# Shaping a minibinder for a helix-turn-helix regulator

The target is a helix-turn-helix transcriptional regulator from Hyphomicrobiales, possibly a single domain of the full protein. The binding site centres on its helical stretch from Arg33 to Arg41, flanked by loops carrying Asp30, Val31 and His32 on one side and Val43 and Tyr44 on the other.

Target sequence: MNIREIFALNLRTMRNAKGLSQEELAHRADVHRTYVSSLERCVYSPTIDMVDSIAKILGVEAFELLVSKRLSSTRKAVKPNSEPSSDL

The binder has 65 residues and meets this site with three helices and nearby loops.

Starting design: GMSPLQEAYELLKSGELPEHLRPLWAALERALDRAEARGDTITDEALGAAQREFEREFRKWKASQ

This is the structural model for those sequences.
Amino acid sequence: MNIREIFALNLRTMRNAKGLSQEELAHRADVHRTYVSSLERCVYSPTIDMVDSIAKILGVEAFELLVSKRLSSTRKAVKPNSEPSSDL
Amino acid sequence: GMSPLQEAYELLKSGELPEHLRPLWAALERALDRAEARGDTITDEALGAAQREFEREFRKWKASQ
């Protein structure tokens, strides 16, 4: 997963955990709901300032939106046996 | 850093979004409403198409400025 995909997944996950619609998050971030939709669809990359603003709304640190979590079997399937050729 | 959609929204709020783009903006908003009603704002093709059409015309207009 690239960084834009990581951000989009974290944004959607954390927004839903707070019970916020895309429109409610957009209102709090002073952006349009189509912009939030674009972030979650991986169409746009946010600025660092926007990541910080969203993190404050979600009650997390900005870096938490940018780190990958090992949450699914899809991630385990991608690396079930650690490919050794990339470790040298 | 300004996404095209956020930039367009600021122009809409100030009354400066060109008239020929306003129907496309409205179509984008309706596509988002429909995707939300279906519970799928991630993979909805009509939403993606509406955004691409708006951005195409917005970029053309900006290039003519």
């Amino acid at each position: 997963m690239n960084i834009r995909e990581i951000f989009a997944l974290n944004l959607r996950t954390m927004r839903n955990a707070k019970g916020l619609s895309q429109e409610e998050l957009a209102h709090r971030a002073d952006v349009h709901r189509t912009y939030v939709s674009s972030l979650e669809r991986c169409v746009y990359s946010p600025t660092i300032d926007m990541v910080d603003s969203i993190a404050k709304i979600l009650g997390v640190e900005a870096f938490e939106l940018l780190v990958s979590k090992r949450l699914s079997s899809t991630r385990k399937a991608v690396k079930p046996n650690s490919e050794p050729s990339s470790d040298l | 850093g300004m996404s095209p959609l956020q930039e367009a929204y600021e122009l809409l709020k100030s009354g400066e979004l060109p008239e020929h783009l306003r129907p496309l903006w409205a179509a984008l908003e309706r596509a988002l409403d429909r995707a939300e009603a279906r519970g799928d704002t991630i993979t909805d093709e009509a939403l993606g198409a509406a955004q691409r059409e708006f951005e195409r015309e917005f970029r053309k207009w900006k290039a003519s400025q």

Every structure and binding effect described here is predicted by computation, and none is measured. Each round makes substitutions in the working design, the best binder so far, and is compared with it.

## The surface around target Thr34 and Tyr44

Problem 1. What happens when the binder takes L5F in helix 1 and E29D in helix 2?

Solution. Computed binding goes down sharply. In the starting design, binder Leu5 rests against target Thr34 and Tyr44, with a backbone hydrogen bond to Tyr44. Binder Glu29 lies against target His32, hydrogen bonds to it, and makes a backbone hydrogen bond with target Arg33. The variant cannot be placed reliably, so its contacts are unknown. Phenylalanine may be too bulky or aspartate too short, but this round cannot separate the two.

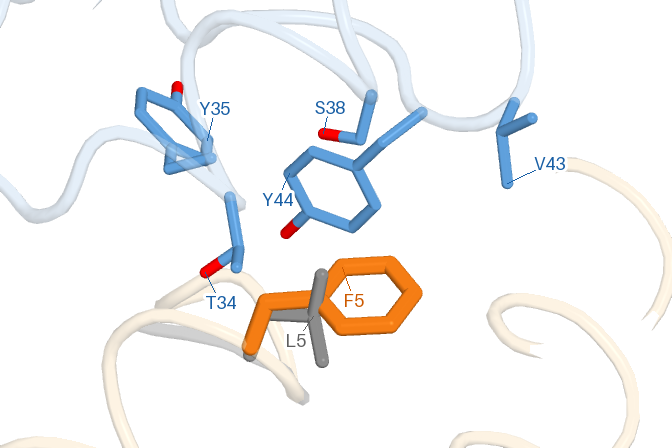
L5F near target Thr34, Tyr35, Ser38 and Tyr44, with the old side chain in gray, the new one in orange and target residues in blue. Only one of the repeated predictions is pictured each time, with dashes for its possible hydrogen bonds; a bond that most other predictions lack is treated as absent in the text.

Problem 2. How does the design respond to L28N in helix 2?

Solution. It is predicted to bind much worse. Binder Leu28 touches target Thr34, whose methyl group suits a nonpolar partner. With asparagine, no dependable binding arrangement emerges. A shorter, polar side chain probably gives up that packing and is costly to shield from water.

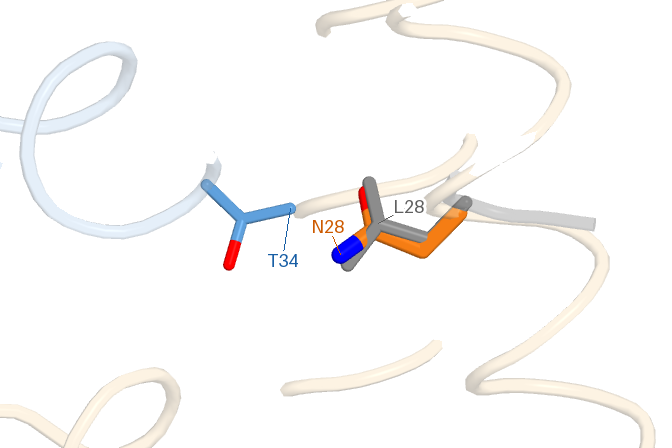
L28N beside target Thr34.

Problem 3. What is the effect of P4F in helix 1 together with L32F in helix 2?

Solution. Computed binding goes down. Binder Pro4 sits against target Tyr44, which Phe4 only grazes. Binder Phe32 keeps the leucine's contacts with target Arg33, Thr34 and Ser37 and also reaches Gln22. The salt bridge to target Arg33 from binder Glu36 gives way to one from Glu29, and binder Leu47 leaves target Arg41. The larger rings seem to disturb the fit, though neither can be blamed individually.

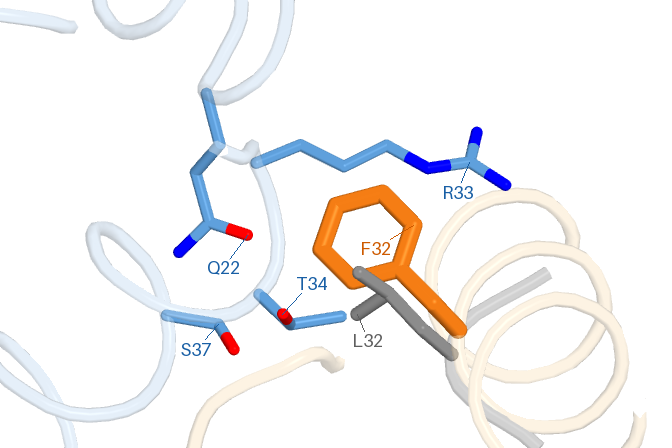
L32F with target Gln22, Arg33, Thr34 and Ser37.

Problem 4. What does L5H do in helix 1?

Solution. The variant is predicted to bind worse, and its position on the target is uncertain. A flat, polar imidazole is probably a poor replacement for leucine's branched hydrocarbon against target Thr34 and Tyr44.

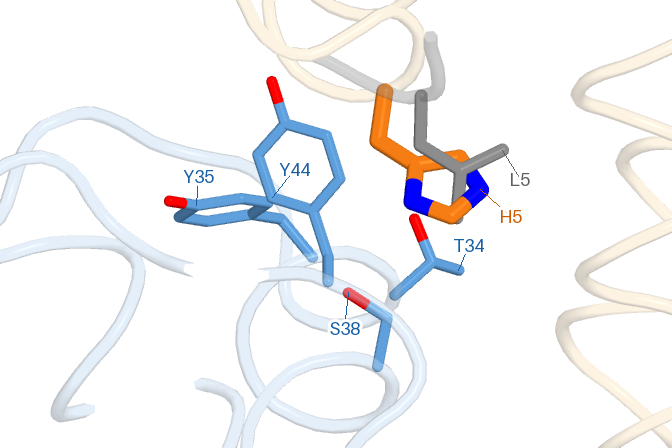
L5H among target Thr34, Tyr35, Ser38 and Tyr44.

## Helix 3 and target Arg41

Problem 5. How does Q51E, in helix 3, affect binding?

Solution. Computed binding falls. Binder Gln51 hydrogen bonds to target Ser38 and Arg41. Glutamate instead forms a salt bridge with Arg41 and touches Val43. Elsewhere, binder Gln6 gains contact with target Tyr35, but binder Leu5 loses its backbone hydrogen bond to target Tyr44. The new charge pair apparently does not repay the lost bonds, perhaps because a glutamine amide can both donate and accept hydrogen bonds, while a carboxylate only accepts.

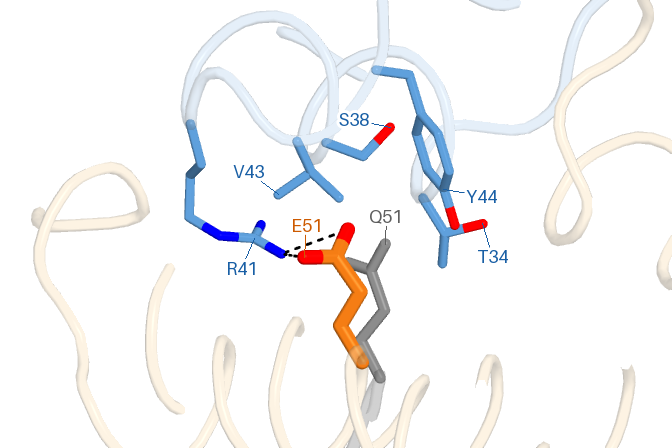
Q51E near target Ser38, Arg41, Val43 and Tyr44.

Problem 6. And what about Q51N at the same position?

Solution. This too is predicted to bind worse, with no trustworthy placement on the target. Asparagine keeps the amide but is one carbon shorter, so it may struggle to reach target Ser38 and Arg41. After six rounds, the starting design is still the working design.

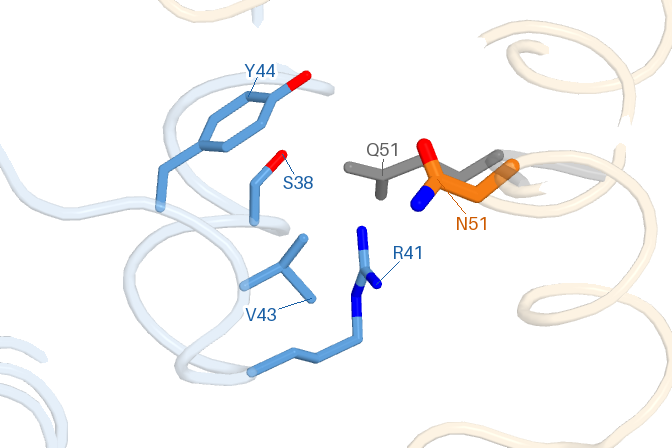
Q51N, laid onto the earlier design's pose, with target Ser38, Arg41, Val43 and Tyr44.

## Helix 1 and the region from target Asp30 to Tyr35

Problem 7. What follows from Y9W in helix 1?

Solution. Computed binding goes up, and Trp9 joins the working design. Binder Tyr9 lies against target Val31 and His32. Tryptophan keeps the His32 contact, and it touches Val31 again in later models. With no new partner, the contacts alone do not explain the gain, although a broader ring may cover this loop more fully.

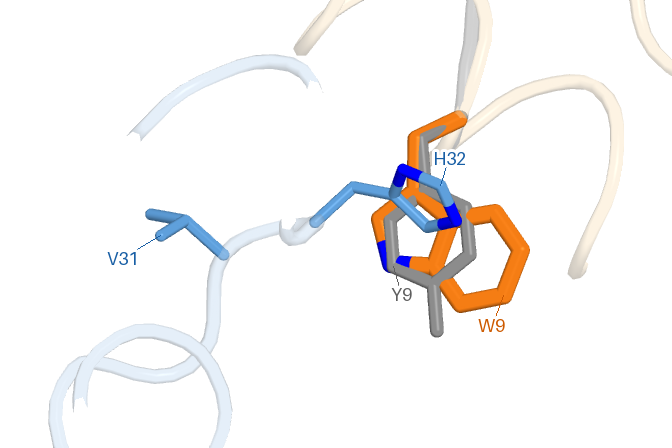
Y9W beside target Val31 and His32.

Problem 8. How does the design fare with Q6M, also in helix 1?

Solution. It is predicted to bind better, so Met6 is carried forward. Binder Gln6 touches target Val31 and hydrogen bonds to the backbone of His32. Methionine trades these for contact with target Tyr35, which binder Ser3 stops touching. Laying a flexible side chain along that aromatic ring appears to be worth more than the hydrogen bond.

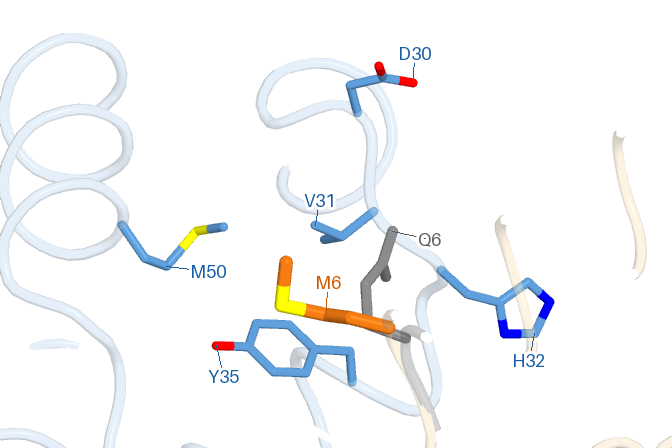
Q6M near target Val31, His32, Tyr35 and Met50.

Problem 9. What does K13H, further along helix 1, change?

Solution. Computed binding goes down, and lysine stays. In the working design, binder Lys13 now forms a salt bridge with target Asp30. Histidine, shorter and mostly uncharged, makes no lasting contact with the target. Binder Ser3 returns to target Tyr35, but this seems too little to offset the missing charge pair.

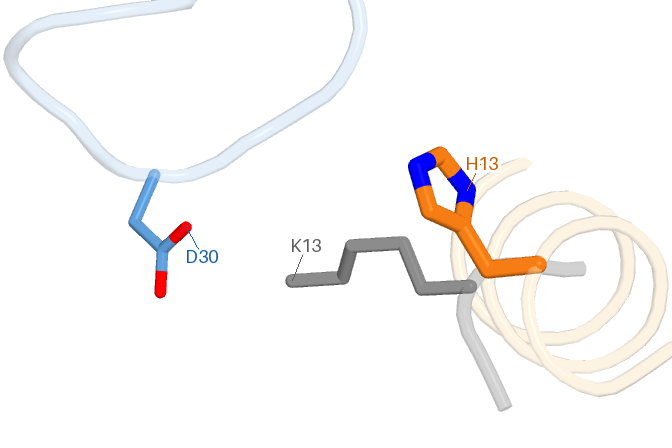
K13H and target Asp30.

Problem 10. What happens with K13R plus I42V, in the loop between helices 2 and 3?

Solution. Predicted binding is about the same, and neither substitution is adopted. Binder Arg13 preserves the salt bridge to target Asp30, consistent with a preference for a long, positive side chain. Binder Ile42 touches target Arg12 and Glu40, while the smaller valine reaches only Arg12. Both changes look tolerable, though opposing effects could cancel.

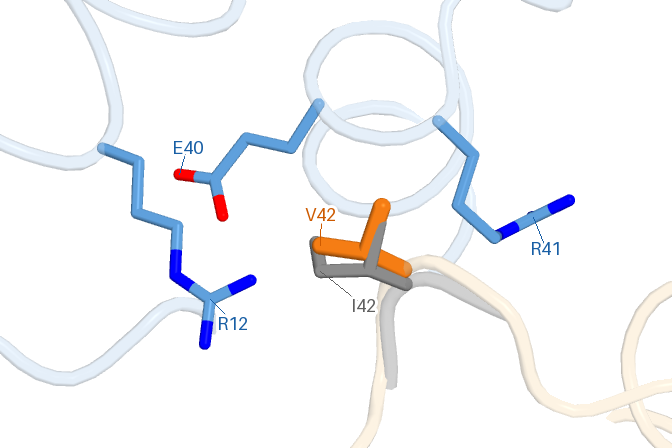
I42V with target Arg12, Glu40 and Arg41.

Problem 11. What comes of combining M6E in helix 1 with G48A in helix 3?

Solution. Computed binding rises, and both substitutions enter the working design. Binder Glu6 lies against target Tyr35 as methionine does. Binder Gly48 has no steady target contact, whereas alanine brushes target Arg41. Binder Gln51 also gains a hydrogen bond to target Tyr44. Alanine may steady helix 3, and glutamate suits the start of a helix, but the credit cannot be divided between them.

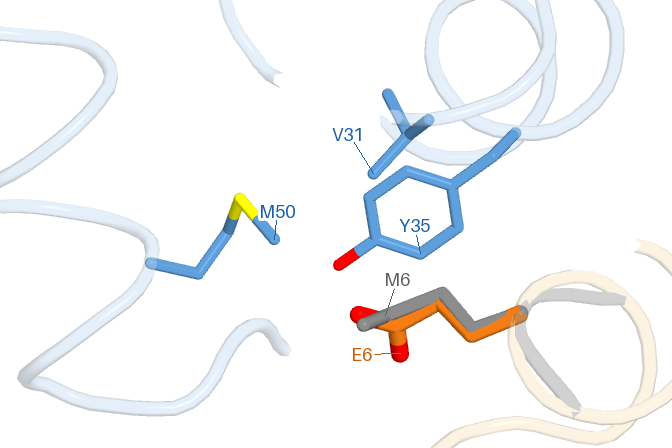
M6E near target Val31, Tyr35 and Met50.

Problem 12. What is the result of L5Y in helix 1?

Solution. The design is predicted to bind far worse. Binder Tyr5 touches target Thr34, Tyr35 and Ser38, but loses both the packing and the backbone hydrogen bond that leucine has with Tyr44. Although binder Ser3 regains target Tyr35, binder Trp9 leaves target Val31, and binder Glu10 and Lys13 part from target Asp30, breaking the lysine's salt bridge. Losses this far along the helix suggest that the large ring shifts helix 1.

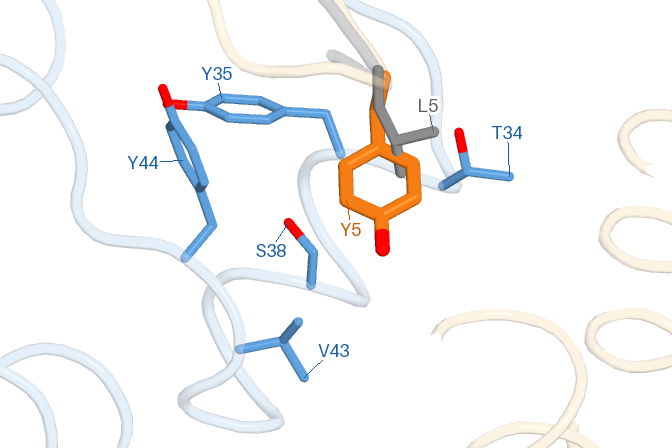
L5Y among target Thr34, Tyr35, Ser38 and Tyr44.

Problem 13. How does the working design respond to E6Q in helix 1?

Solution. Computed binding drops steeply, so Glu6 stays. Glutamate rests firmly against target Tyr35, while glutamine only skims Val31, Tyr35 and Met50. Looser contact with Tyr35 may contribute, in keeping with round 8. The contacts do not explain the size of the drop, however, especially as a potentially repulsive approach between binder Glu10 and target Asp30 disappears.

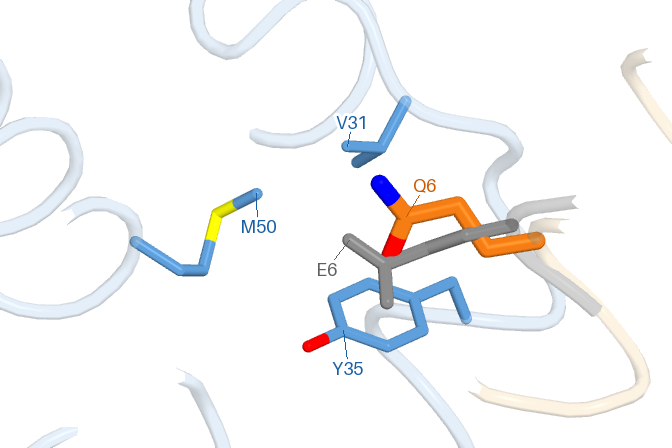
E6Q with target Val31, Tyr35 and Met50.

## The loop after helix 2 and its neighbouring helices

Problem 14. What does T41M do in the binder loop after helix 2?

Solution. Computed binding hardly moves, and threonine is retained. Binder Thr41 makes only glancing contact with target Gln22, Ser37 and Arg41, while methionine settles against Gln22. Binder Glu36 loses its salt bridge to target Arg33, and binder Gln51 swaps its hydrogen bond from target Tyr44 to Ser38. The gains and losses seem to balance.

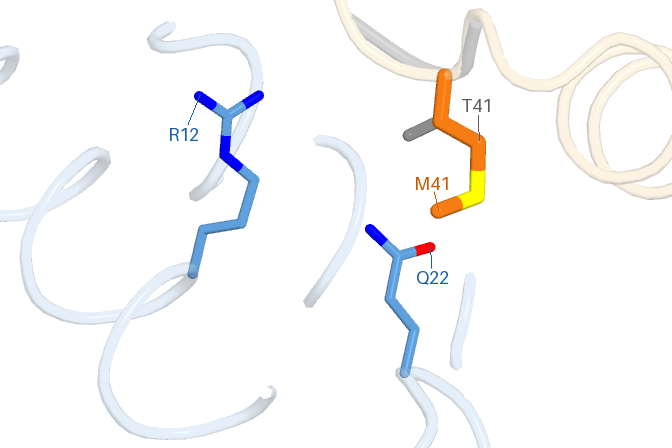
T41M near target Arg12 and Gln22.

Problem 15. What is the effect of L5Q and K13H together in helix 1?

Solution. Predicted binding is much worse. Binder Gln5 still touches target Thr34 and Tyr44 and hydrogen bonds to Thr34, Ser38 and the backbone of Tyr35, but leucine's backbone bond to Tyr44 is gone. Binder His13 again lacks the salt bridge to target Asp30. Added contacts from binder Ser3 and Gln51 do not rescue the design. Since K13H is unfavorable alone, Gln5 cannot take all the blame, but its extra hydrogen bonds may not repay the cost of burying an amide.

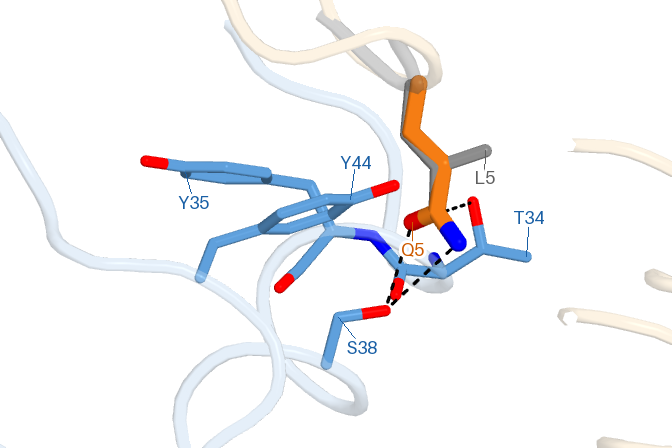
L5Q among target Thr34, Tyr35, Ser38 and Tyr44.

Problem 16. How does the design fare with E6M in helix 1 and Q51M in helix 3?

Solution. Computed binding goes down by a large margin. Binder Met6 keeps the contact with target Tyr35 and adds Met50. Binder Met51 lies against target Val43 and Tyr44 but cannot replace glutamine's hydrogen bonds to Arg41 and Tyr44. Binder Ala35 and Glu36 pick up polar contacts, while Leu5 loses its backbone bond to target Tyr44 and Leu28 leaves target Thr34. Methionine at position 6 is favorable in round 8, making Q51M the likelier cause, although it is never tested alone.

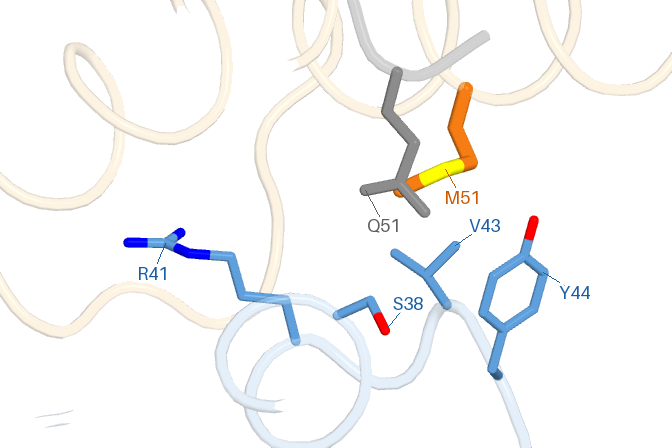
Q51M with target Ser38, Arg41, Val43 and Tyr44.

Problem 17. What happens with L28M in helix 2 and I42L in the following loop?

Solution. The design is predicted to bind about as well as before, and the working design stands. Binder Met28 still touches target Thr34, and binder Leu42 still touches target Arg12 and Glu40, though binder Gln51 loses its hydrogen bond to target Tyr44. Set beside L28N, this suggests that nonpolar character matters more than exact shape at position 28.

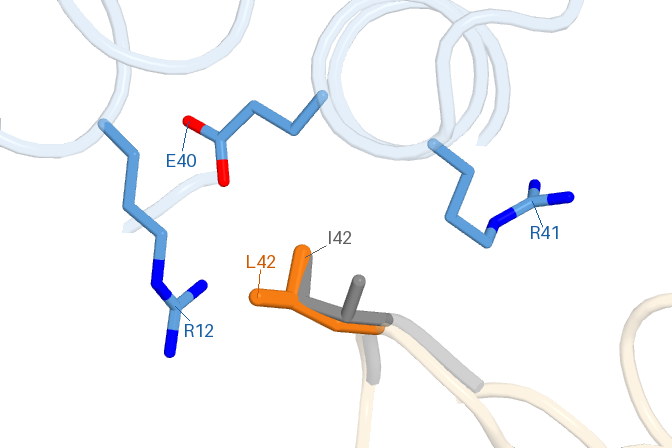
I42L beside target Arg12, Glu40 and Arg41.

## The whole interface

The best design comes from round 11 and differs from the start by Q6E, Y9W and G48A. It is predicted to bind far better than the starting design, and its interface is modelled with confidence.

Final design: GMSPLEEAWELLKSGELPEHLRPLWAALERALDRAEARGDTITDEALAAAQREFEREFRKWKASQ

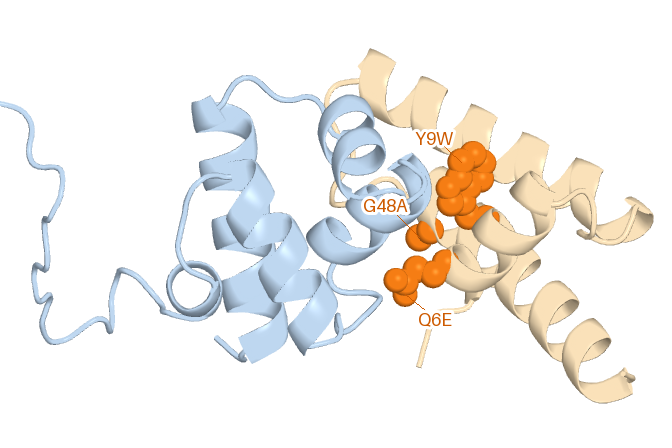
The final complex, with the target in pale blue, the binder in pale orange and the side chains that differ from the start as orange spheres.

The predictions favor a close, nonpolar fit around target Thr34 and Tyr44: leucine at binder position 5, with its backbone bond to Tyr44, and leucine or methionine at 28. Along helix 1, they favor glutamate or methionine over glutamine at 6 against target Tyr35, tryptophan at 9 against Val31 and His32, and lysine or arginine at 13 opposite Asp30. In helix 3, glutamine at 51 is preferred, hydrogen bonding to target Arg41 and to Tyr44 or Ser38. Alanine at 48 helps only as far as its pairing with Glu6 shows.

Binder Trp25, Glu29, Leu32, Asp33 and Glu36 hold the target's His32 and Arg33 region, and Glu55 bonds to its Tyr44, though none is tested individually. Loop positions 41 and 42 appear more forgiving. The predictions argue against rings or polar side chains at 5, asparagine at 28, histidine at 13, and shortening, charging or removing the amide side chain at 51. They also discourage new contacts that come at the expense of the binder's hold on target Thr34 and Tyr44.